# Mutations at the interface between an antibody Fv and a cupin domain

The target was a cupin type-2 domain-containing protein from Eubacteriales. Its site spanned strands and loops, with exposed phenylalanines lying among acidic and other polar residues.

Target sequence: MEIVNFLRQPAQIESVHGGEGLCRNCRVLGPESFDTPVRFLYYTVLPSGASFGEHTHGDDNEVYLVLEGSGLYSMNGEAASVEAGDVLINKPFAFHFLKNTGDSEMRVLVFEVYNR

Starting Fv: VH: QVQLPESGPRLVKPSETLSLTCSVSGESINTSSRYLTWIRQHPGKGLEWIGNIISIGFANYSPSLKTRLTISIDTSKNQFYLRLNSATAADTAVYYCARLGKVRLSEDLYRKAMDVWGQGTTVTVSS VL: DIVMTQSPLSLPVTPGEPASISCRSSQSLELSKGYAQVDWYLQKPGQSPQLLIYLGSNRLSGVPDRFSGSGSGTYFTLKISRVEAEDVGVYYCMQFLESPFTFGQGTKVEIK

Computed backbone of the complex, before any changes:
């Protein structure tokens, strides 16, 4: 049985994918915690104006779960406003970014499922 | 056919603003799938990505230029713009616009790539 | 920033012979299942760059099959199986993994 409290895990203060500002970025679980092709689980806190920089992945889905706050999300040049409760799915090879456009912290869980 | 001719002044004085236009023909830039990039090429040197713009007019900038750079759109004119403030001799280059279009990987799988480029416009920053 | 380093920077070739250009990245561009976030461009004399190869090994429609791309991790190769006179110009690799997207220095291919 593996139980991890992501609110109690150490975080790095860093730029995420070359984005604006510095985020509290916590790698909660790595691939060693999964028996199926889940690459990781991250918890990230974006201060106001901070962003995940524009980037892509491979033949995988990356899921953002917005726990708190609001922002601007883009996938392959399409954009939408997002808010707490939104589940965002980064499609295979899609270029994407997420920016906190609100006045408070944005809190996001991130995980990625890959193909073998 | 989609074409992306660039235009603007060929000579810019130091400290002034470098302003360029990318005129899009053969498709509309008001669709949500349009994704436009500016690239420059310094004399006798390689290519440098300088920024892009997404469908709602939000722009991403190279960190080295972001304090001086503005990329914008005017969908009514089907045009994208580049404005680089406080120009110096280091900004002398050929400037290209390019689009991020879909390229096929399989029947159901696509990726974006810079598949169409403009012809380039030369800008010299000199007194 | 991811640094892309090309080799050689100059490549004189004899028509009909093979040519090979390498590109190294400062960090892995390999994705699971061997996809690589590397695109290759050719800039013919007096022209703008044109896309040849995307995602490591995929030829853009209309690119001759004498061009092929391969590689994994941090090392990538563009090969021309039989060089033709129209293949002269400067070849660039580019990482397309994360912003700022960056190019190699270019490899000038010319007929000797």
């Amino acid at each position: 049985m593996e139980i991890v409290n992501f609110l109690r895990q150490p975080a790095q203060i860093e730029s995420v994918h070359g984005g604006e500002g510095l985020c509290r970025n916590c790698r909660v679980l790595g691939p060693e915690s999964f028996d199926t092709p889940v690459r990781f689980l991250y918890y990230t806190v974006l201060p106001s104006g901070a962003s995940f920089g524009e980037h892509t992945h491979g033949d995988d889905n990356e899921v953002y779960l917005v726990l708190e706050g609001s922002g601007l999300y883009s996938m392959n040049g399409e954009a939408a406003s997002v808010e707490a409760g939104d589940v965002l799915i980064n499609k295979p090879f899609a270029f994407h970014f997420l920016k906190n456009t609100g006045d408070s912290e944005m809190r996001v869980l991130v995980f990625e499922v890959y193909n073998r | 056919q989609v074409q992306l001719p660039e235009s603007g002044p060929r000579l810019v004085k130091p400290s002034e603003t470098l302003s360029l236009t990318c005129s899009v023909s053969g498709e509309s830039i008001n669709t949500s799938s349009r994704y436009l990039t500016w690239i420059r090429q310094h004399p006798g040197k390689g290519l440098e990505w300088i920024g892009n713009i997404i469908s709602i007019g939000f722009a991403n900038y190279s960190p080295s230029l972001k304090t001086r750079l503005t990329i914008s759109i005017d969908t009514s004119k089907n045009q994208f713009y580049l404005r680089l403030n406080s120009a110096t001799a280091a900004d002398t280059a050929v400037y290209y616009c390019a689009r991020l279009g879909k390229v096929r990987l399989s029947e159901d799988l696509y990726r974006k790539a810079m598949d169409v480029w403009g012809q380039g416009t030369t800008v010299t920053v000199s007194s | 920033d991811i640094v892309m380093t090309q080799s050689p920077l100059s490549l004189p070739v004899t028509p009909g012979e093979p040519a090979s250009i390498s590109c190294r990245s400062s960090q892995s561009l390999e994705l699971s299942k061997g996809y690589a976030q590397v695109d290759w461009y050719l800039q013919k004399p007096g022209q703008s760059p044109q896309l040849l190869i995307y995602l490591g090994s995929n030829r853009l429609s209309g690119v001759p099959d004498r061009f092929s791309g391969s590689g994994s991790g941090t090392y990538f190769t563009l090969k021309i199986s039989r060089v033709e006179a129209e293949d002269v110009g400067v070849y660039y690799c580019m990482q397309f993994l994360e912003s700022p997207f960056t190019f190699g220095q270019g490899t000038k291919v010319e007929i000797k």

Antibody residues carry the prefix HC (heavy chain) or LC (light chain), and unprefixed residues belong to the target. Numbering runs sequentially along each chain. All structures and binding changes were computational predictions, unconfirmed by measurement. Each variant was built on, and compared with, the best design so far, termed the incumbent.

## CDR-H3 and the surroundings of Glu54

In variant 1, HC Leu109His + HC Tyr110Glu + HC Arg111Thr, the predicted effect was negative. Within CDR-H3, HC His109 still lay against Pro92 and Phe93, which HC Glu110, like the tyrosine, only grazed. HC Thr111 traded arginine's packing on Phe93 for a hydrogen bond to its backbone. That bond may not have offset the lost packing, which extended to Phe95 and Leu72.

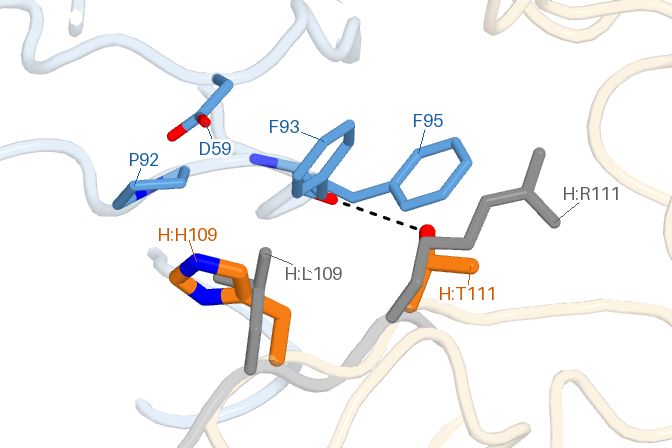
HC Leu109His and HC Arg111Thr near Pro92 and Phe93, with old side chains gray, new ones orange and target residues blue. Only one of the repeated predictions is pictured each time, with dashes for its possible hydrogen bonds; only those that persist from model to model count as bonds in the text.

Variant 2, HC Asn52Ser + HC Ser55Trp + LC Ser99Thr, had a strongly negative predicted effect. Originally, HC Asn52 and LC Ser99 hydrogen-bonded to Glu54, and HC Ser55 to the Gly77 backbone. The variant could not be placed reliably on the target, so disruption of these close polar fits was only a plausible explanation.

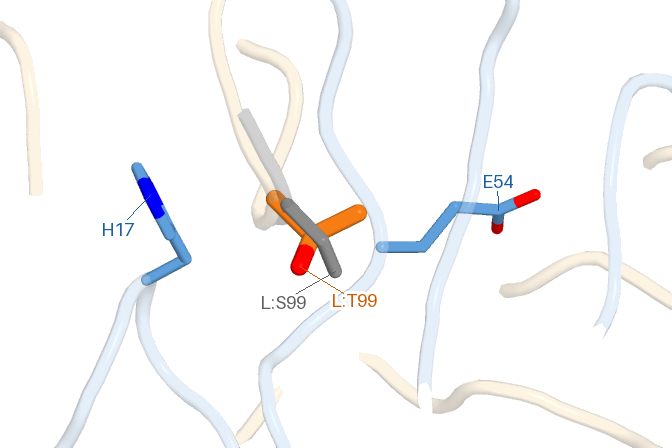
LC Ser99Thr beside His17 and Glu54.

For variant 3, HC Lys102Leu + HC Leu109His, the predicted effect was strongly negative. In CDR-H3, HC Lys102 had made no persistent contact, while HC Leu109 had rested on Pro92 and Phe93. No dependable complex emerged, and the original contacts did not explain the size of the decline.

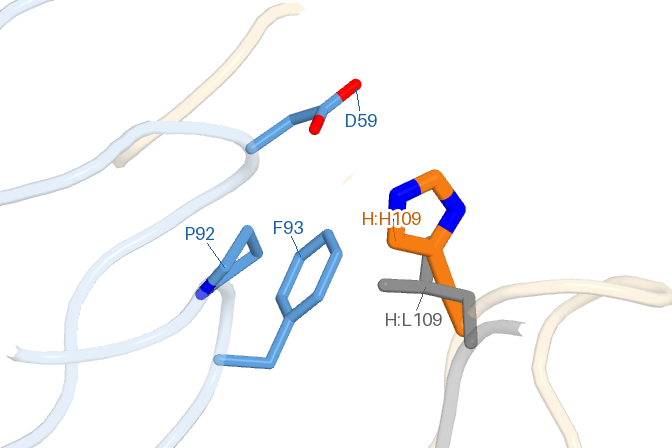
HC Leu109His with Asp59, Pro92 and Phe93.

Variant 4 combined LC Ser32Ala + LC Ser99Arg + LC Phe101Tyr, with a strongly negative predicted effect. LC Ser32 had only brushed Arg39, whereas LC Ser99 and LC Phe101 in CDR-L3 both pressed against Glu54. The new arrangement was uncertain, but arginine may have been too bulky there despite its complementary charge.

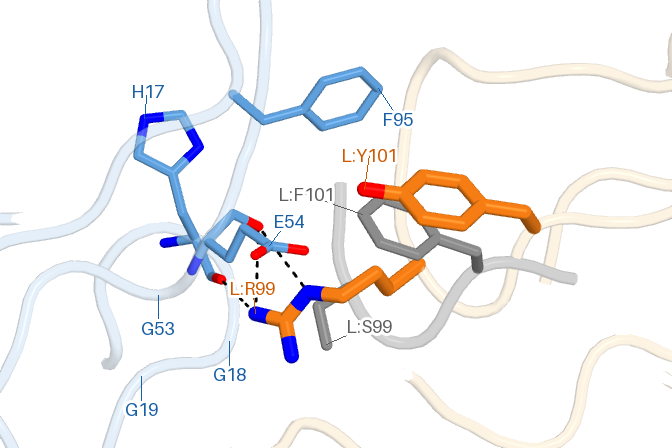
LC Ser99Arg and LC Phe101Tyr near His17, Glu54 and Phe95.

The predicted effect of variant 5, HC Ser32His + HC Asn60Gln + LC Phe96Trp, was strongly negative. HC Ser32 had lacked a stable partner, HC Asn60 had met Glu54 and Phe97, and LC Phe96 had met Phe95. Each mutation enlarged a side chain, suggesting crowding, although no trustworthy model was available to show it.

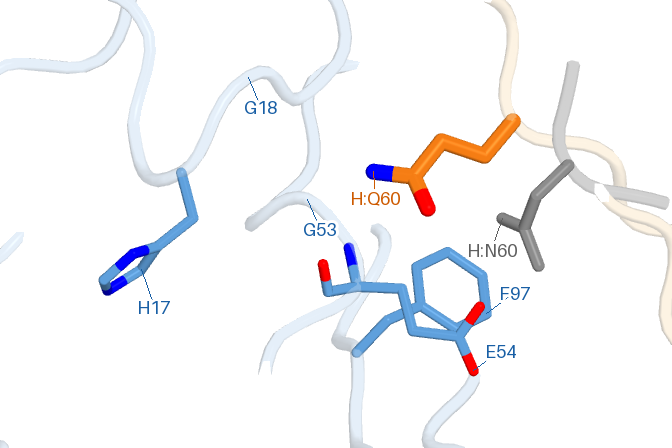
HC Asn60Gln beside Glu54 and Phe97.

## The aromatic surface and its borders

Variant 6, HC Asn60Thr + HC Leu105Phe + LC Leu31Gln, gave a strongly positive predicted effect and became the incumbent. In CDR-H2, HC Thr60 kept the packing on Glu54 and Phe97 and added a hydrogen bond to Glu54. HC Phe105 offered Phe93 an aromatic partner in place of leucine. LC Gln31 stayed against His57, while its backbone hydrogen-bonded to Arg39. Any of these could have contributed.

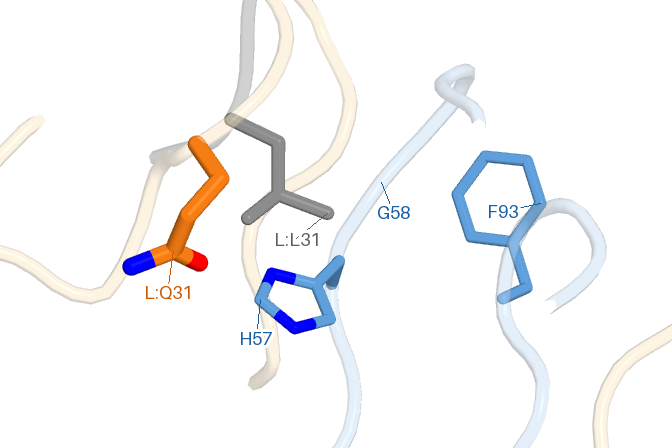
LC Leu31Gln with His57, Gly58 and Phe93.

In variant 7, HC Phe58Tyr + HC Leu109His + HC Lys112Leu, the predicted effect was positive, and all three mutations were carried forward. Each position kept its partners: Leu72, Phe97 and Lys99 for HC Tyr58, Pro92 and Phe93 for HC His109, and Asn76 and Phe95 for HC Leu112. Phe95 gained contact with HC Leu100 and lost it with HC Arg111, and these less charged surroundings may have suited its ring. HC Leu109His had also occurred in two rejected variants, leaving its own contribution unclear.

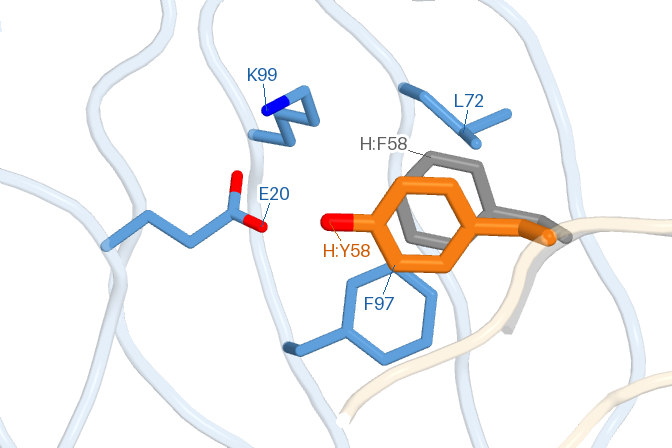
HC Phe58Tyr among Glu20, Leu72, Phe97 and Lys99.

Variant 8, HC Ser33Asn + HC Asn52His + LC Phe96Lys, had a strongly negative predicted effect. HC Asn33 scarcely reached the target, and HC His52 preserved the hydrogen bond to Glu54, although HC Tyr35 lost its own. Lysine at LC 96 gave up phenylalanine's packing on Phe95, and HC Leu100 also lost that contact. Poorer coverage of the ring was a likely contributor.

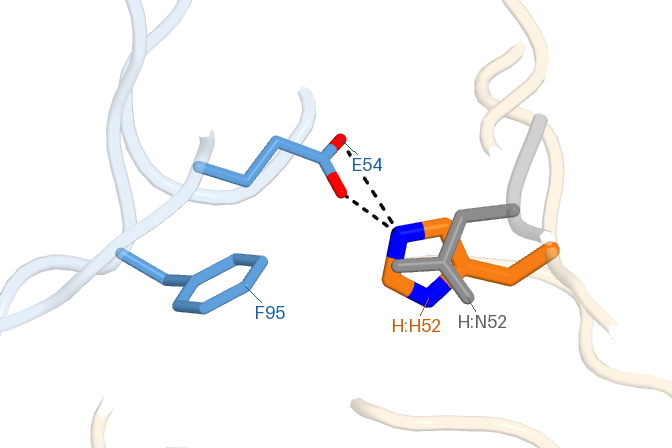
HC Asn52His beside Glu54 and Phe95.

With variant 9, HC Tyr110Glu + LC Phe101Leu, the predicted effect was positive, and both mutations entered the incumbent. HC 110 remained peripheral, while the smaller LC Leu101 withdrew from Glu54 and only skimmed Phe95. LC Ser99 gained a hydrogen bond to Glu54, and HC Ile54 regained contact with Gly77. The benefit may therefore have come indirectly, through the settling of other residues.

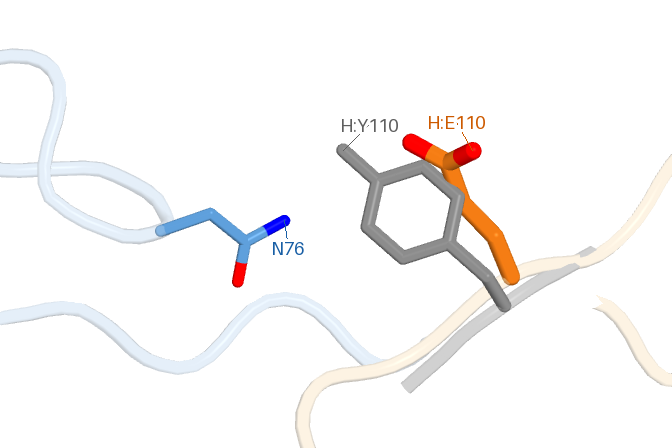
HC Tyr110Glu shown with Asn76.

## CDR-H2 and CDR-L1

The predicted effect of variant 10, HC Ile54His + HC Tyr58Val + LC Leu55Ile, was strongly negative. HC His54 added a hydrogen bond to the Gly77 backbone, and HC Val58 retained tyrosine's partners with a smaller surface. In CDR-L2, LC Ile55 lost leucine's contact with Phe93. Reduced nonpolar packing may have outweighed the polar gains, which included a salt bridge between HC Lys102 and Glu78.

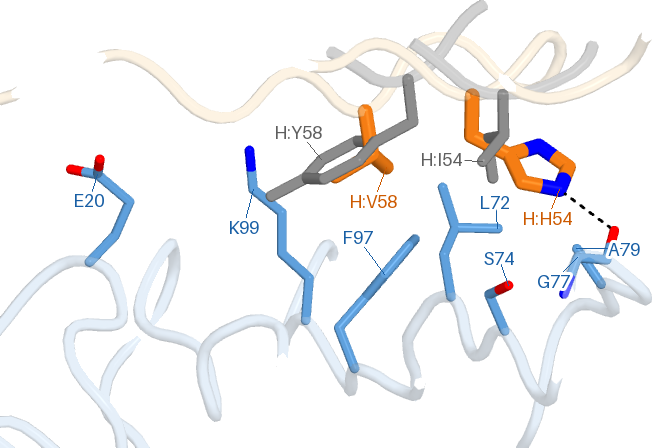
HC Ile54His and HC Tyr58Val near Leu72, Gly77, Phe97 and Lys99.

Variant 11, HC Asn52Trp + HC Tyr58Gln + HC Leu100Tyr, produced a strongly negative predicted effect. HC Trp52 touched Glu54 and Phe95 but lacked asparagine's hydrogen bond. HC Gln58 kept Phe97 while releasing Leu72 and Lys99, and HC Tyr100 lost leucine's contact with Phe95. Both polar and nonpolar complementarity appeared to suffer.

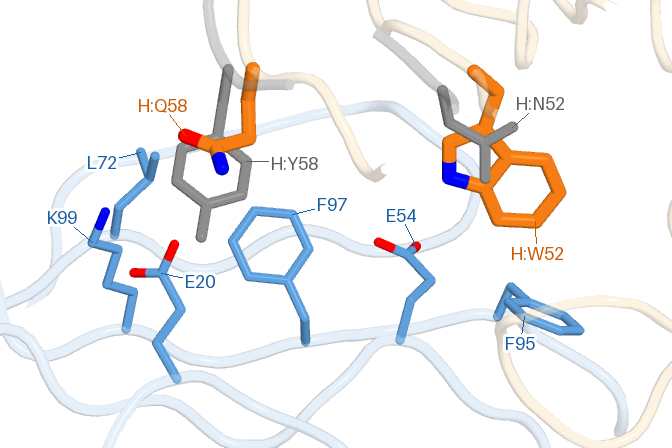
HC Tyr58Gln and HC Asn52Trp with Glu54, Leu72, Phe95 and Phe97.

For variant 12, HC Thr60Arg + LC Gln31Glu + LC Phe96Leu, the predicted effect was strongly negative. New salt bridges joined HC Arg60 to Glu54 and LC Glu31 to Arg39. However, LC Leu96 hardly reached Phe95, and HC Tyr35 parted from Asn76 and Gly77. Charge pairing apparently did not compensate for the looser fit.

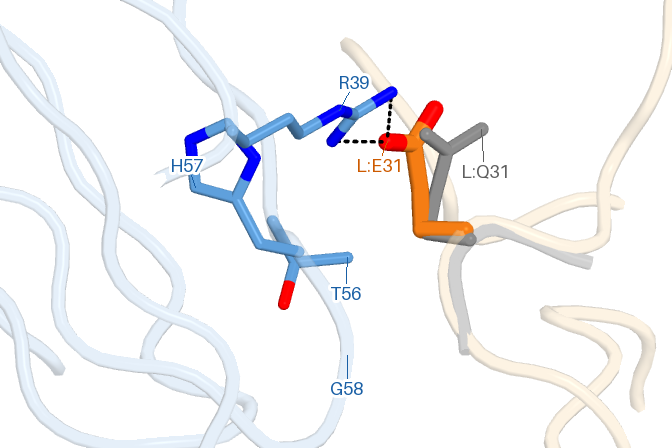
LC Gln31Glu beside Arg39 and His57.

Variant 13, HC Arg34Ala + HC Leu112Val + LC Ser32Arg, had a negative predicted effect. The shorter HC Ala34 and HC Val112 gave up packing on Gly77 and Phe95, respectively. In CDR-L1, LC Ser32 had nestled against Gly58 and Asp59, hydrogen-bonding to the latter's backbone. Arginine reached instead to Tyr114 and the Asn115 backbone, seemingly too little to repay the combined losses.

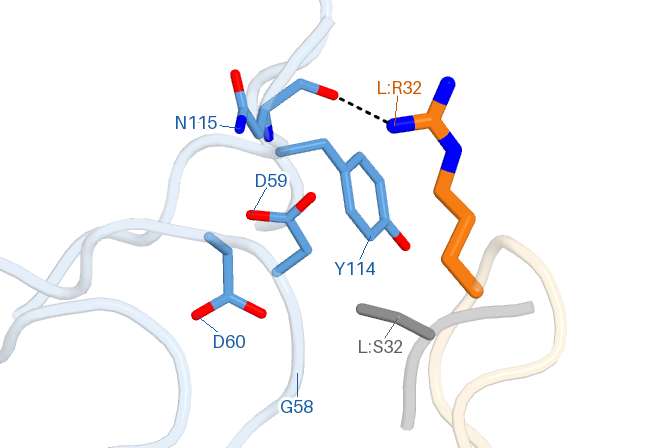
LC Ser32Arg with Gly58, Asp59, Tyr114 and Asn115.

## Contacts around Glu54 and Gly77

In variant 14, HC Tyr35Glu + HC Arg111Gly + HC Leu112Tyr, the predicted effect was strongly negative. From CDR-H1, HC Tyr35 had hydrogen-bonded to Glu54 and covered Asn76, Gly77 and Phe95. Glutamate kept only the Phe95 packing and put a negative charge beside Glu54, probably causing repulsion. HC Gly111 largely lost Phe93, while HC Tyr112 retained leucine's partners.

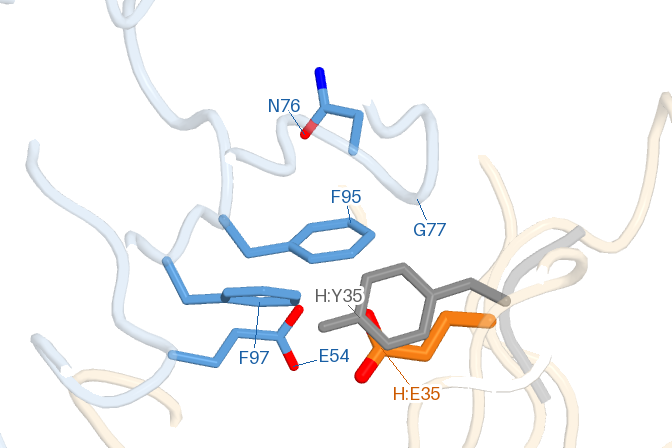
HC Tyr35Glu among Glu54, Asn76, Gly77 and Phe95.

Variant 15 paired HC Ile54Met + LC Leu97His, and its predicted effect was negative. HC Met54 kept Gly77 and Phe97 and also reached Ser74. LC His97 preserved the main-chain pairing with Thr56 and added a hydrogen bond to that backbone. Apart from HC Tyr35 separating from Asn76, the contacts offered little explanation.

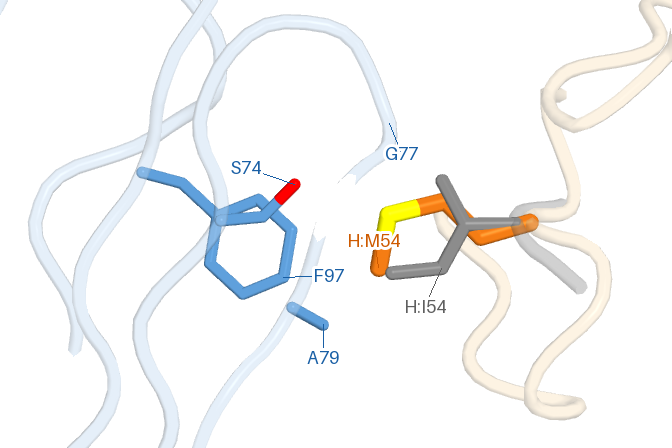
HC Ile54Met near Ser74, Gly77 and Phe97.

For variant 16, HC Leu100Met + LC Ser99Asp, the predicted effect was negative. HC Met100 lay against Phe95 as leucine had. LC Asp99 maintained the main-chain pairing with Glu54 but replaced serine's hydrogen bond to the carboxylate with a nearby like charge. Repulsion was a plausible cause, although the mutations were not tested separately.

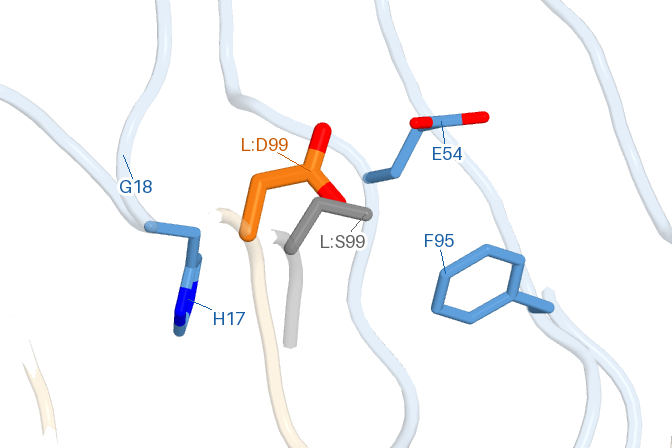
LC Ser99Asp beside His17, Glu54 and Phe95.

## The whole interface

The best design overall was variant 9, whose predicted binding was far better than that of the starting Fv. It carried HC Phe58Tyr + HC Asn60Thr + HC Leu105Phe + HC Leu109His + HC Tyr110Glu + HC Lys112Leu + LC Leu31Gln + LC Phe101Leu, and its interface was modelled with confidence.

Final Fv: VH: QVQLPESGPRLVKPSETLSLTCSVSGESINTSSRYLTWIRQHPGKGLEWIGNIISIGYATYSPSLKTRLTISIDTSKNQFYLRLNSATAADTAVYYCARLGKVRFSEDHERLAMDVWGQGTTVTVSS VL: DIVMTQSPLSLPVTPGEPASISCRSSQSLEQSKGYAQVDWYLQKPGQSPQLLIYLGSNRLSGVPDRFSGSGSGTYFTLKISRVEAEDVGVYYCMQFLESPLTFGQGTKVEIK

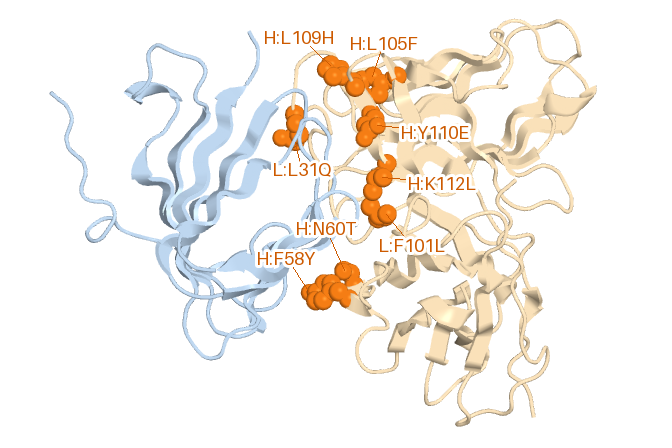
The final complex, with the target pale blue, the Fv pale orange and side chains that differ from the start as orange spheres.

The predictions favored neutral polar side chains around Glu54: tyrosine at HC 35, and compact asparagine, threonine and serine at HC 52, HC 60 and LC 99. They also favored well-fitted nonpolar surfaces against the target's phenylalanines. LC Phe96, HC Leu100 and HC Leu112 covered Phe95, HC Phe105 and LC Leu55 met Phe93 alongside HC His109 and HC Arg111, and HC Ile54 and HC Tyr58 lay over Phe97. Main-chain hydrogen bonds from LC 97 and LC 99 tied CDR-L3 to Thr56 and Glu54.

Because mutations always came in groups, preferences at single positions remained inferences. The predictions disfavored variants that placed acidic residues next to Glu54, enlarged HC 52, HC 60 or LC 99, replaced LC Phe96, or shortened HC Arg111. They gave no support to adding salt bridges at the expense of packing on Phe93 or Phe95.